# Swapping side chains on a minibinder for a response regulator

The target is a response regulator receiver domain-containing protein from Desulfofustis.

Target sequence: MIPLRILIVDDEAIVRELLETILTNNGHETVAAQSGAEGVRYLLFDRFDLVITDLQLGDTSGMEIIRKVKELDETTIVFLMTGCRDALCRVKALQMGADAFLAKPFDLDEMISLIQFHSVKYLAAGKLRMHFPRNDLAVSE

Starting minibinder: PKIKIKVENKDYPLPLERELPDDVPEERVREVEKKLREFLKYYATQPKELAERNAKFLQEQLNNQ

The two are predicted to dock like this:
Amino acid sequence: MIPLRILIVDDEAIVRELLETILTNNGHETVAAQSGAEGVRYLLFDRFDLVITDLQLGDTSGMEIIRKVKELDETTIVFLMTGCRDALCRVKALQMGADAFLAKPFDLDEMISLIQFHSVKYLAAGKLRMHFPRNDLAVSE
Amino acid sequence: PKIKIKVENKDYPLPLERELPDDVPEERVREVEKKLREFLKYYATQPKELAERNAKFLQEQLNNQ
């Protein structure tokens, strides 16, 4: 498991506690925000490899979190959690830049596997980017 | 010495357990017990097979802390 620094944005204390417990036990560092405003504040003052946000945050939409994360750093992995099982929710989240969609209730083991998959994928891409920067430096080298 | 918190639910057959140091405030013990009961209630609303997998997975995580 590649250790990540993870921001959890969810207004349900039970979900935050669940995710913190599981993710910390799997070697990750976690920060939990109980609102969208608190989530944005953490994003402005800290750096994260992965952001897991709920769609419905009470004070704002998780779509706002996705937008903010990708504005700050498009390489940051973003997962959207929601009770919305509608295919339209999934399409909209992916269009906004979400890297994965987790329909509640989700399989906790599957969530860990998804984190592993995306962390390896981004590490490989970051390794390639170190040799071939995104600014279209020559890749023929 | 440790305090063992165990919660059960008729609608969900697997109990959840967590151990805390015996010197934690009673308020913290009640807080943990409440959260474990909320976990079971949350899992009871899920399809049976998913609920069983998630609760078993969570218990394994709690045991490894």

All structures and outcomes here were computed with a structure prediction model, and none has been checked by experiment.

## From a binder loop to helix 1

The V24T mutant was predicted to bind the target about as well as the starting design, which served as the reference. Binder position 24 lay in a loop, and neither valine nor the similarly shaped but more polar threonine kept in contact with the target. The swap was not kept.

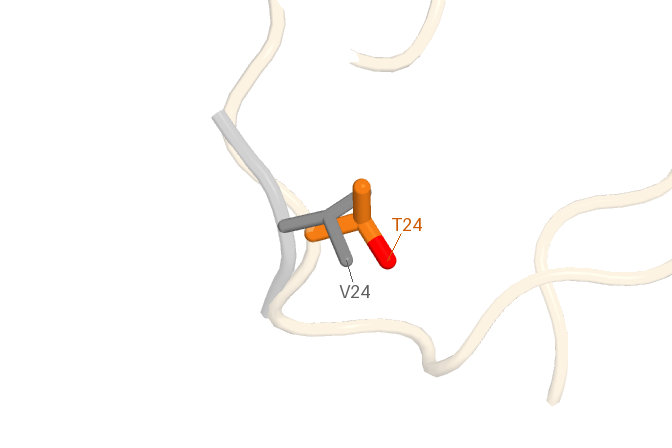
V24T, with the old binder laid onto the new pose and no target residue near enough to draw; close-ups show the old side chain in gray, the new one in orange and target residues in blue. Each close-up shows one of several predicted models, with close polar atoms joined by dashes; the text follows the consensus of the predictions, so the two can differ.

In terms of predicted binding, E38S+Y43F made the binder far superior to the reference. Both positions sat on the binder's helix 1. E38 had only grazed the target's I14, and the smaller serine grazed I14 and E17. Y43 had brushed the target's L18 and L108, while phenylalanine, lacking the hydroxyl, settled against both. Removing an acid near the target's E17 and a polar group near its leucines could each have helped, but this mutant could not separate them. It became the reference.

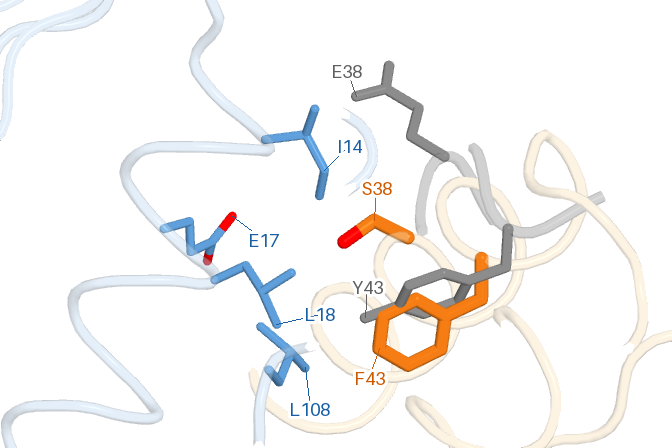
E38S+Y43F, shown with the target's I14, E17, L18 and L108.

The predicted effect of F39Q on binding was detrimental. From helix 1, the binder's F39 had lain across the target's I14, E17, L18 and T21, and glutamine held on to L18 alone. The binder's L58 also came to rest on that leucine, but apparently could not make up for the loss of a broad, nonpolar ring. F39 stayed.

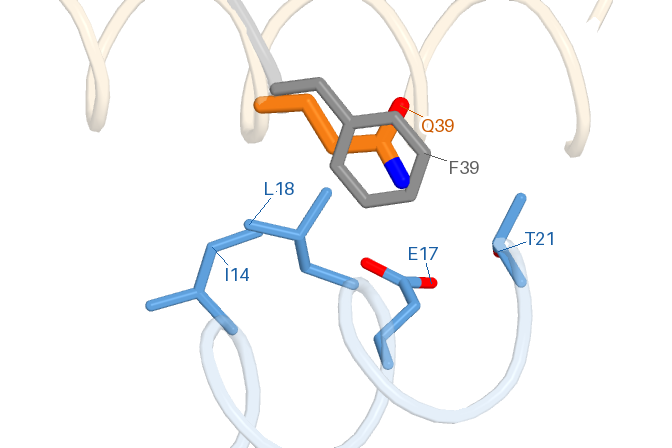
F39Q beside I14, E17, L18 and T21 of the target.

## Binder positions 53, 39 and 38

The R53A mutant was expected to bind much less avidly than the reference. R53, on the binder's helix 2, had formed a salt bridge with D107 in a target loop. With alanine there, the model could no longer place the binder reliably. Alanine has neither the reach nor the charge to pair with that aspartate, so the salt bridge was probably an important anchor.

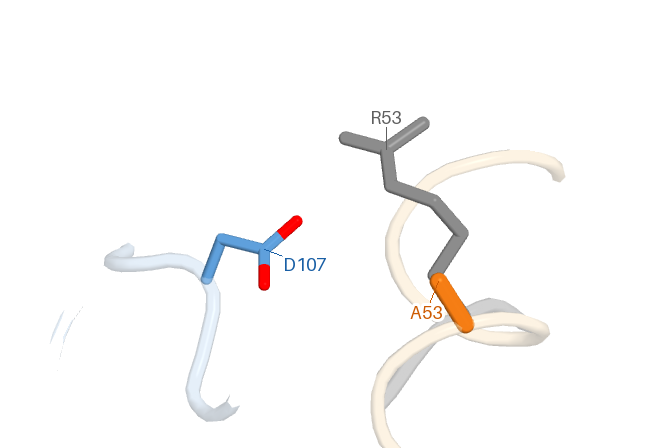
The R53A mutant laid onto the reference's pose, with the target's D107.

F39A presumably left the binder far inferior to the reference at binding the target. Where phenylalanine had covered the target's I14, E17, L18 and T21, alanine's methyl group only just reached L18. This was a larger setback than glutamine had caused, suggesting that being nonpolar was not enough and that the position also needed bulk.

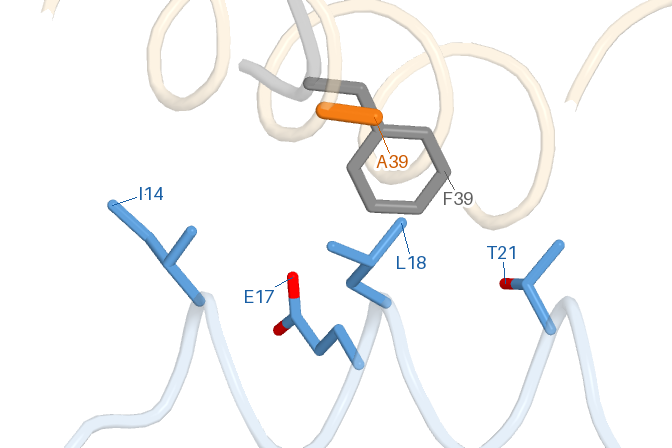
F39A with the target's I14, E17, L18 and T21.

The computed effect of S38E was strongly detrimental. Serine had sat at the edge of the target's I14 and E17, and restoring the original glutamate left the binder without a dependable placement. Because this swap undid just half of E38S+Y43F, it showed that serine mattered when the binder carried F43. Crowding, along with repulsion from the target's acidic E17, was a plausible cause.

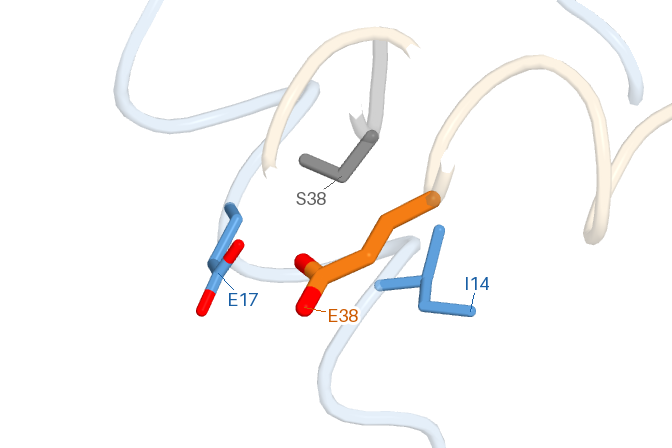
S38E near the target's I14 and E17.

The S38I+Q46V mutant was predicted to bind less avidly than the reference. Isoleucine pressed against the target's E17, which serine had only skimmed, and valine preserved the contact that Q46, in a binder loop, had made with the target's P105.

Around them, helix 1 changed its footing. The binder's K35 traded the target's E17 for T21, the binder's F39 left I14 and E17 and picked up I22, and the binder's K41 met I14. The bulkier residue at 38 may have nudged the helix, although the valine could have contributed too. Neither swap was kept.

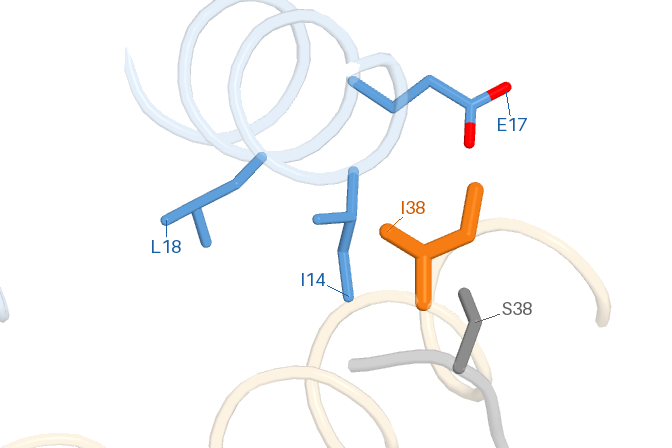
S38I from the S38I+Q46V mutant, with the target's I14, E17 and L18.

## Along the binder's two helices

For target binding, Y42E+L50K was modelled as inferior to the reference. On helix 1, Y42 had covered the target's I14, V15 and L18, whereas glutamate reached only I14. On helix 2, L50 had rested against the target's P105, F106 and D107. Lysine stayed against P105 and F106, hydrogen bonded to the P105 backbone and formed a salt bridge with D107.

The binder's R53 also gained a salt bridge to the target's D109, while the binder's K35 lost hold of E17. The new polar contacts did not add up to a gain, perhaps because an acid was a poor substitute for a ring over a hydrophobic patch.

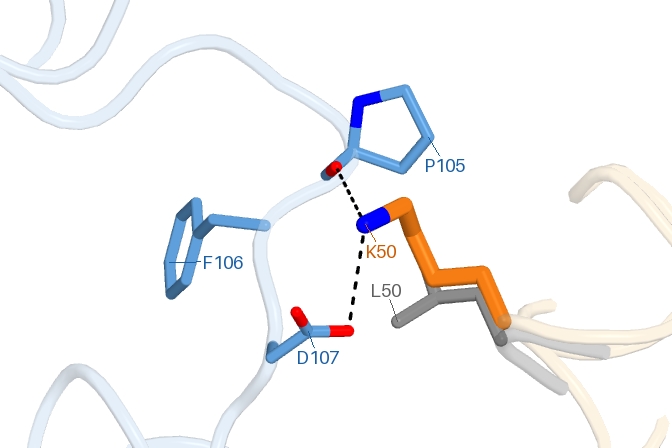
L50K from the Y42E+L50K mutant, with the target's P105, F106 and D107.

The effect of F43Y+Q65N on predicted binding was sharply unfavorable. Tyrosine kept the contact with the target's L108 but gave up L18. At the binder's C-terminus, asparagine leaned on and hydrogen bonded to the target's N25, which glutamine had only brushed. The binder's K35 again lost the target's E17. A hydroxyl returning to a spot between leucines was a reasonable suspect, but the two swaps were not tested separately.

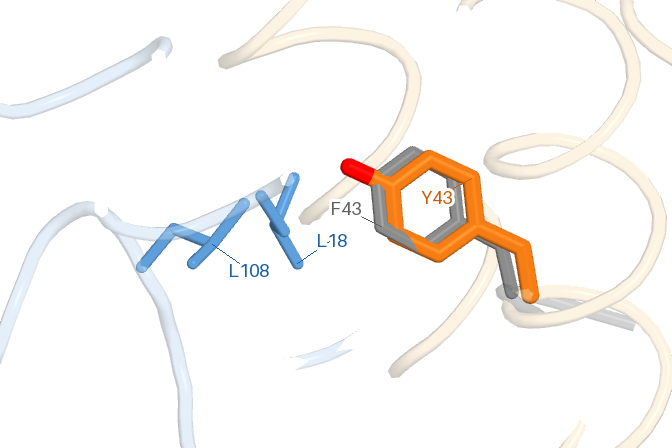
F43Y from the F43Y+Q65N mutant, with the target's L18 and L108.

The S38Q mutant was expected to bind less avidly than the reference. Like serine, glutamine made only glancing contact with the target's I14 and E17, but the binder's K35 slipped off E17. Glutamine is about the size of glutamate and uncharged, so charge alone seemed unlikely to explain the trouble at 38. Taken together, the variants suggested that size cost something here and that a negative charge cost more.

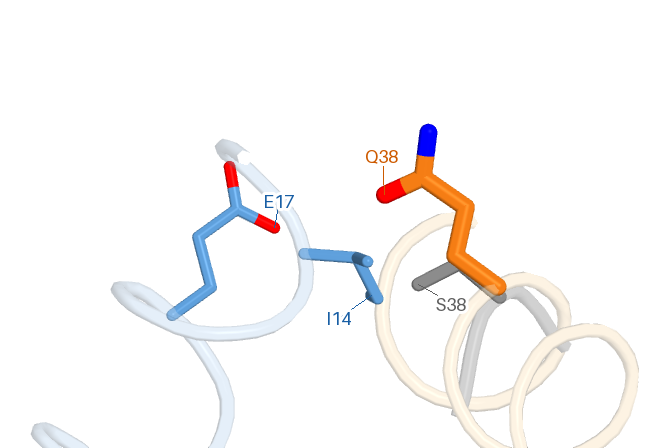
S38Q beside the target's I14 and E17.

F43I presumably left the binder on par with the reference in binding the target. The ring's contacts with the target's L18 and L108 disappeared, and isoleucine found no lasting partner. The binder's L58 came into contact with L18, which may have compensated. With no gain, F43 stayed.

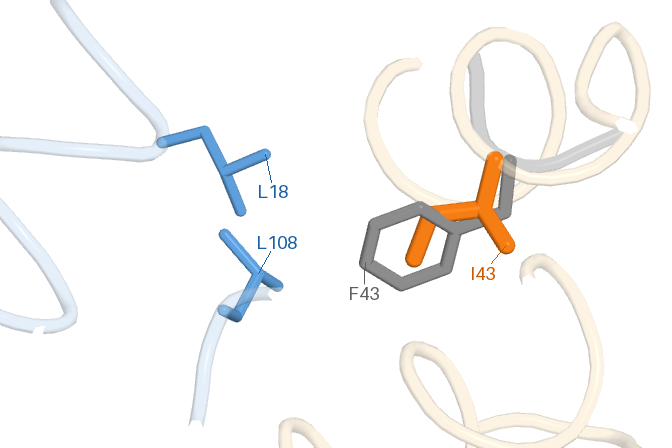
F43I with the target's L18 and L108.

The predicted effect of F43L was neutral as well. Leucine likewise failed to stay in touch with the target, and the binder's L58 again took up the target's L18. The binder's K35 gained a hydrogen bond to the target's T21, while the binder's F57 lost I22. Evidently the ring at 43 was dispensable when a smaller hydrophobic side chain stood in.

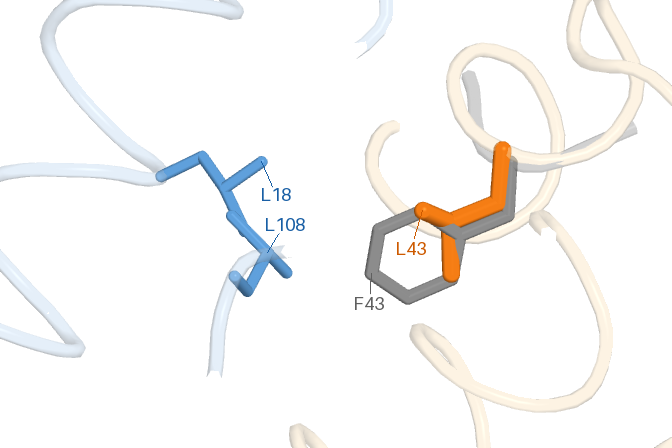
F43L with the target's L18 and L108.

The K35N+F43W mutant was computed to bind less avidly than the reference. K35, on helix 1, had lain against the target's E17, which the shorter asparagine hardly reached. Tryptophan retained the contacts with the target's L18 and L108. Elsewhere, the binder's Y42 lost the target's V15, and the binder's Q61 lost its hydrogen bond to N25. Either removing a positive side chain near E17 or wedging in a larger ring could have been responsible.

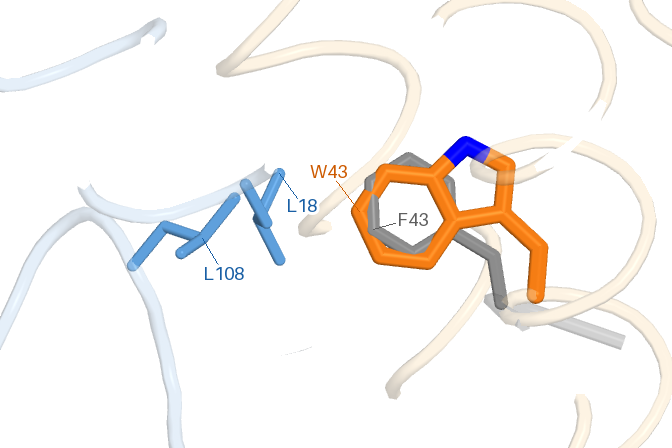
F43W from the K35N+F43W mutant, with the target's L18 and L108.

## Facing the target's loop from P105 to D107

In terms of modelled binding, L50R put the binder on par with the reference. Arginine kept leucine's contacts with the target's P105 and F106, and added a hydrogen bond to the P105 backbone and a salt bridge to D107. The binder's R53 gained a salt bridge to the target's D109.

Such bonds can bring little net benefit, since charged groups must shed water to form them. The pattern closely resembled lysine's, hinting that Y42E had been the costly half of Y42E+L50K. L50 stayed.

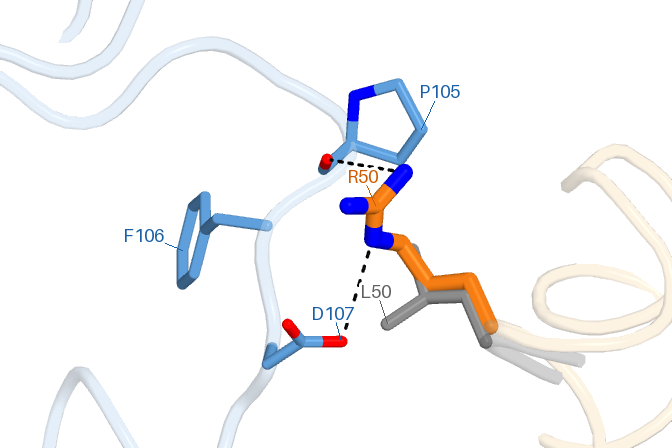
L50R against the target's P105, F106 and D107.

The expected effect of L50V on binding was neutral. The shorter valine only skimmed the target's P105, F106 and D107, while the binder's P47 moved in against P105. With both a long charged side chain and a small hydrophobic one tolerated, binder position 50 looked forgiving.

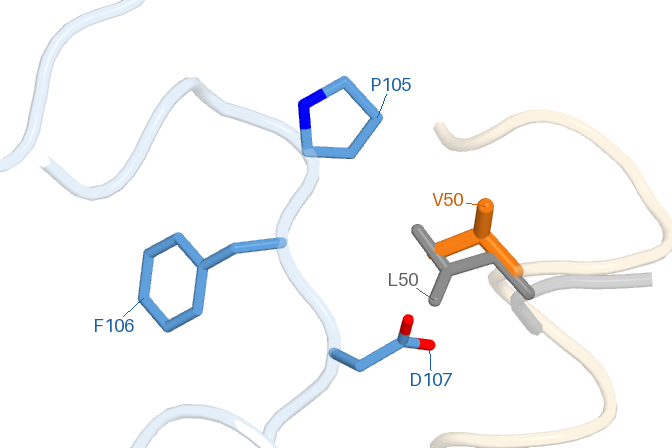
L50V with the target's P105, F106 and D107.

The Q46S mutant was predicted to bind far less avidly than the reference. Q46 had rested on the target's P105 from the loop between the binder's helices, and with serine no trustworthy complex emerged. Valine had maintained that contact in S38I+Q46V, so serine may have offered too little surface to the proline ring. It might also have altered the loop's shape.

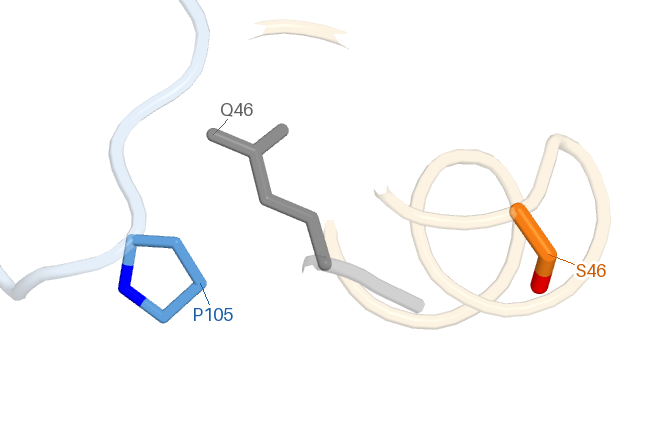
The Q46S mutant laid onto the reference's pose, with the target's P105.

Y42K+N54R presumably made the binder far inferior to the reference at binding, and its position on the target became uncertain. Y42 had covered the target's I14, V15 and L18. N54, on helix 2, had nestled against the target's L108 and hydrogen bonded to the backbone of F106 and L108. Asparagine's short amide suits such close backbone pairing, which a long arginine would struggle to copy, and lysine brought a charge to a hydrophobic patch. Either swap could have done the damage.

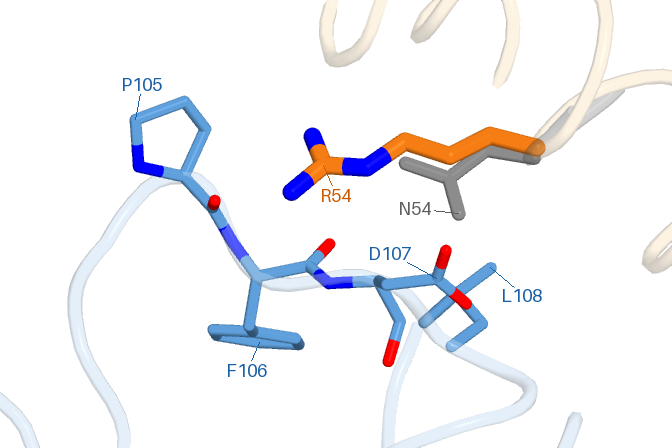
N54R from the Y42K+N54R mutant, laid onto the reference's pose, with the target's P105, F106, D107 and L108.

## The binder's strand 2 and helix 1

The effect of P15E on predicted binding was favorable. Binder position 15 lay in strand 2, and neither residue there made lasting contact with the target, so the contacts did not explain the gain. Proline lacks the backbone NH used in strand pairing, and replacing it may have steadied the binder's own fold. This mutant became the reference.

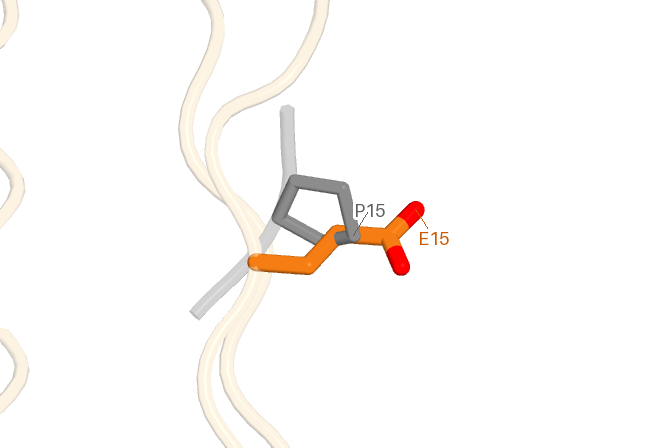
P15E, with no target residue close enough to be drawn.

The K35R+F39E mutant was expected to bind much less avidly than the new reference. Lysine had simply lain against the target's E17. Arginine added salt bridges to the target's E17 and E20, plus hydrogen bonds to T21 and the E17 backbone. Glutamate at 39 still met the target's L18 and T21, hydrogen bonding to the latter, but lost I14 and put its negative charge near E17. Given the results for F39Q and F39A, losing the ring probably outweighed anything the arginine offered. Both swaps were dropped.

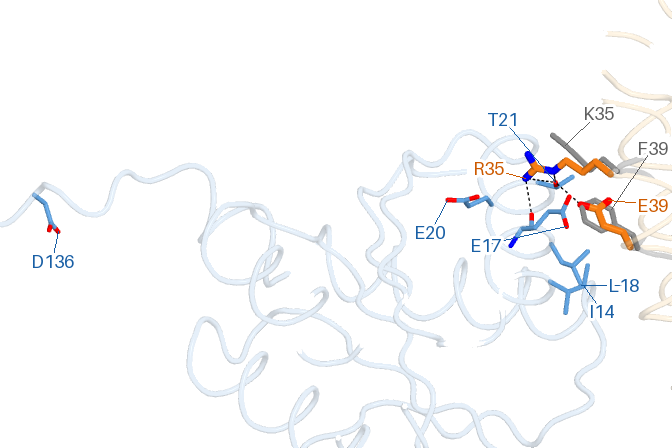
K35R+F39E with the target's I14, E17, L18, E20, T21 and D136.

## What this target wants from a binder

The best design carried P15E+E38S+Y43F. It was predicted to bind far better than the starting design, and its interface was modelled with confidence.

Final minibinder: PKIKIKVENKDYPLELERELPDDVPEERVREVEKKLRSFLKYFATQPKELAERNAKFLQEQLNNQ

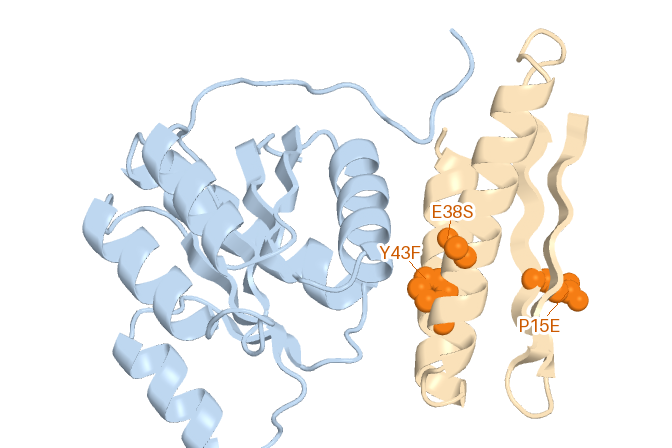
The whole final complex, with the target in pale blue, the binder in pale orange and the side chains that differ from the start as orange spheres.

On the binder's helix 1, the predictions favored hydrophobic cover for the target's I14, V15 and L18. That meant a large ring at 39 and probably at 42, though Y42 was only changed alongside other residues. Position 43 accepted phenylalanine, isoleucine or leucine, while the mutants that introduced tyrosine or tryptophan, each with a second swap, fared worse. Position 38 did best with a small, neutral serine, next to K35 resting on the target's E17.

Along the target's P105 to D107 loop, the predictions favored the binder's Q46 against the proline and the positive R53 paired with the aspartate, while position 50 was flexible. The final model also had the binder's N54 bonded to the target backbone, F57 against the target's L108, D109 and I112, and Q61 and Q65 hydrogen bonded around the target's N25 and N26, although none of these binder positions was tested alone. Away from the interface, glutamate was preferred to proline at binder position 15.

The predictions argued against trimming the binder's F39, Q46 or R53, adding bulk at 38, placing acids near the target's E17, and giving up hydrophobic cover in exchange for extra salt bridges and hydrogen bonds.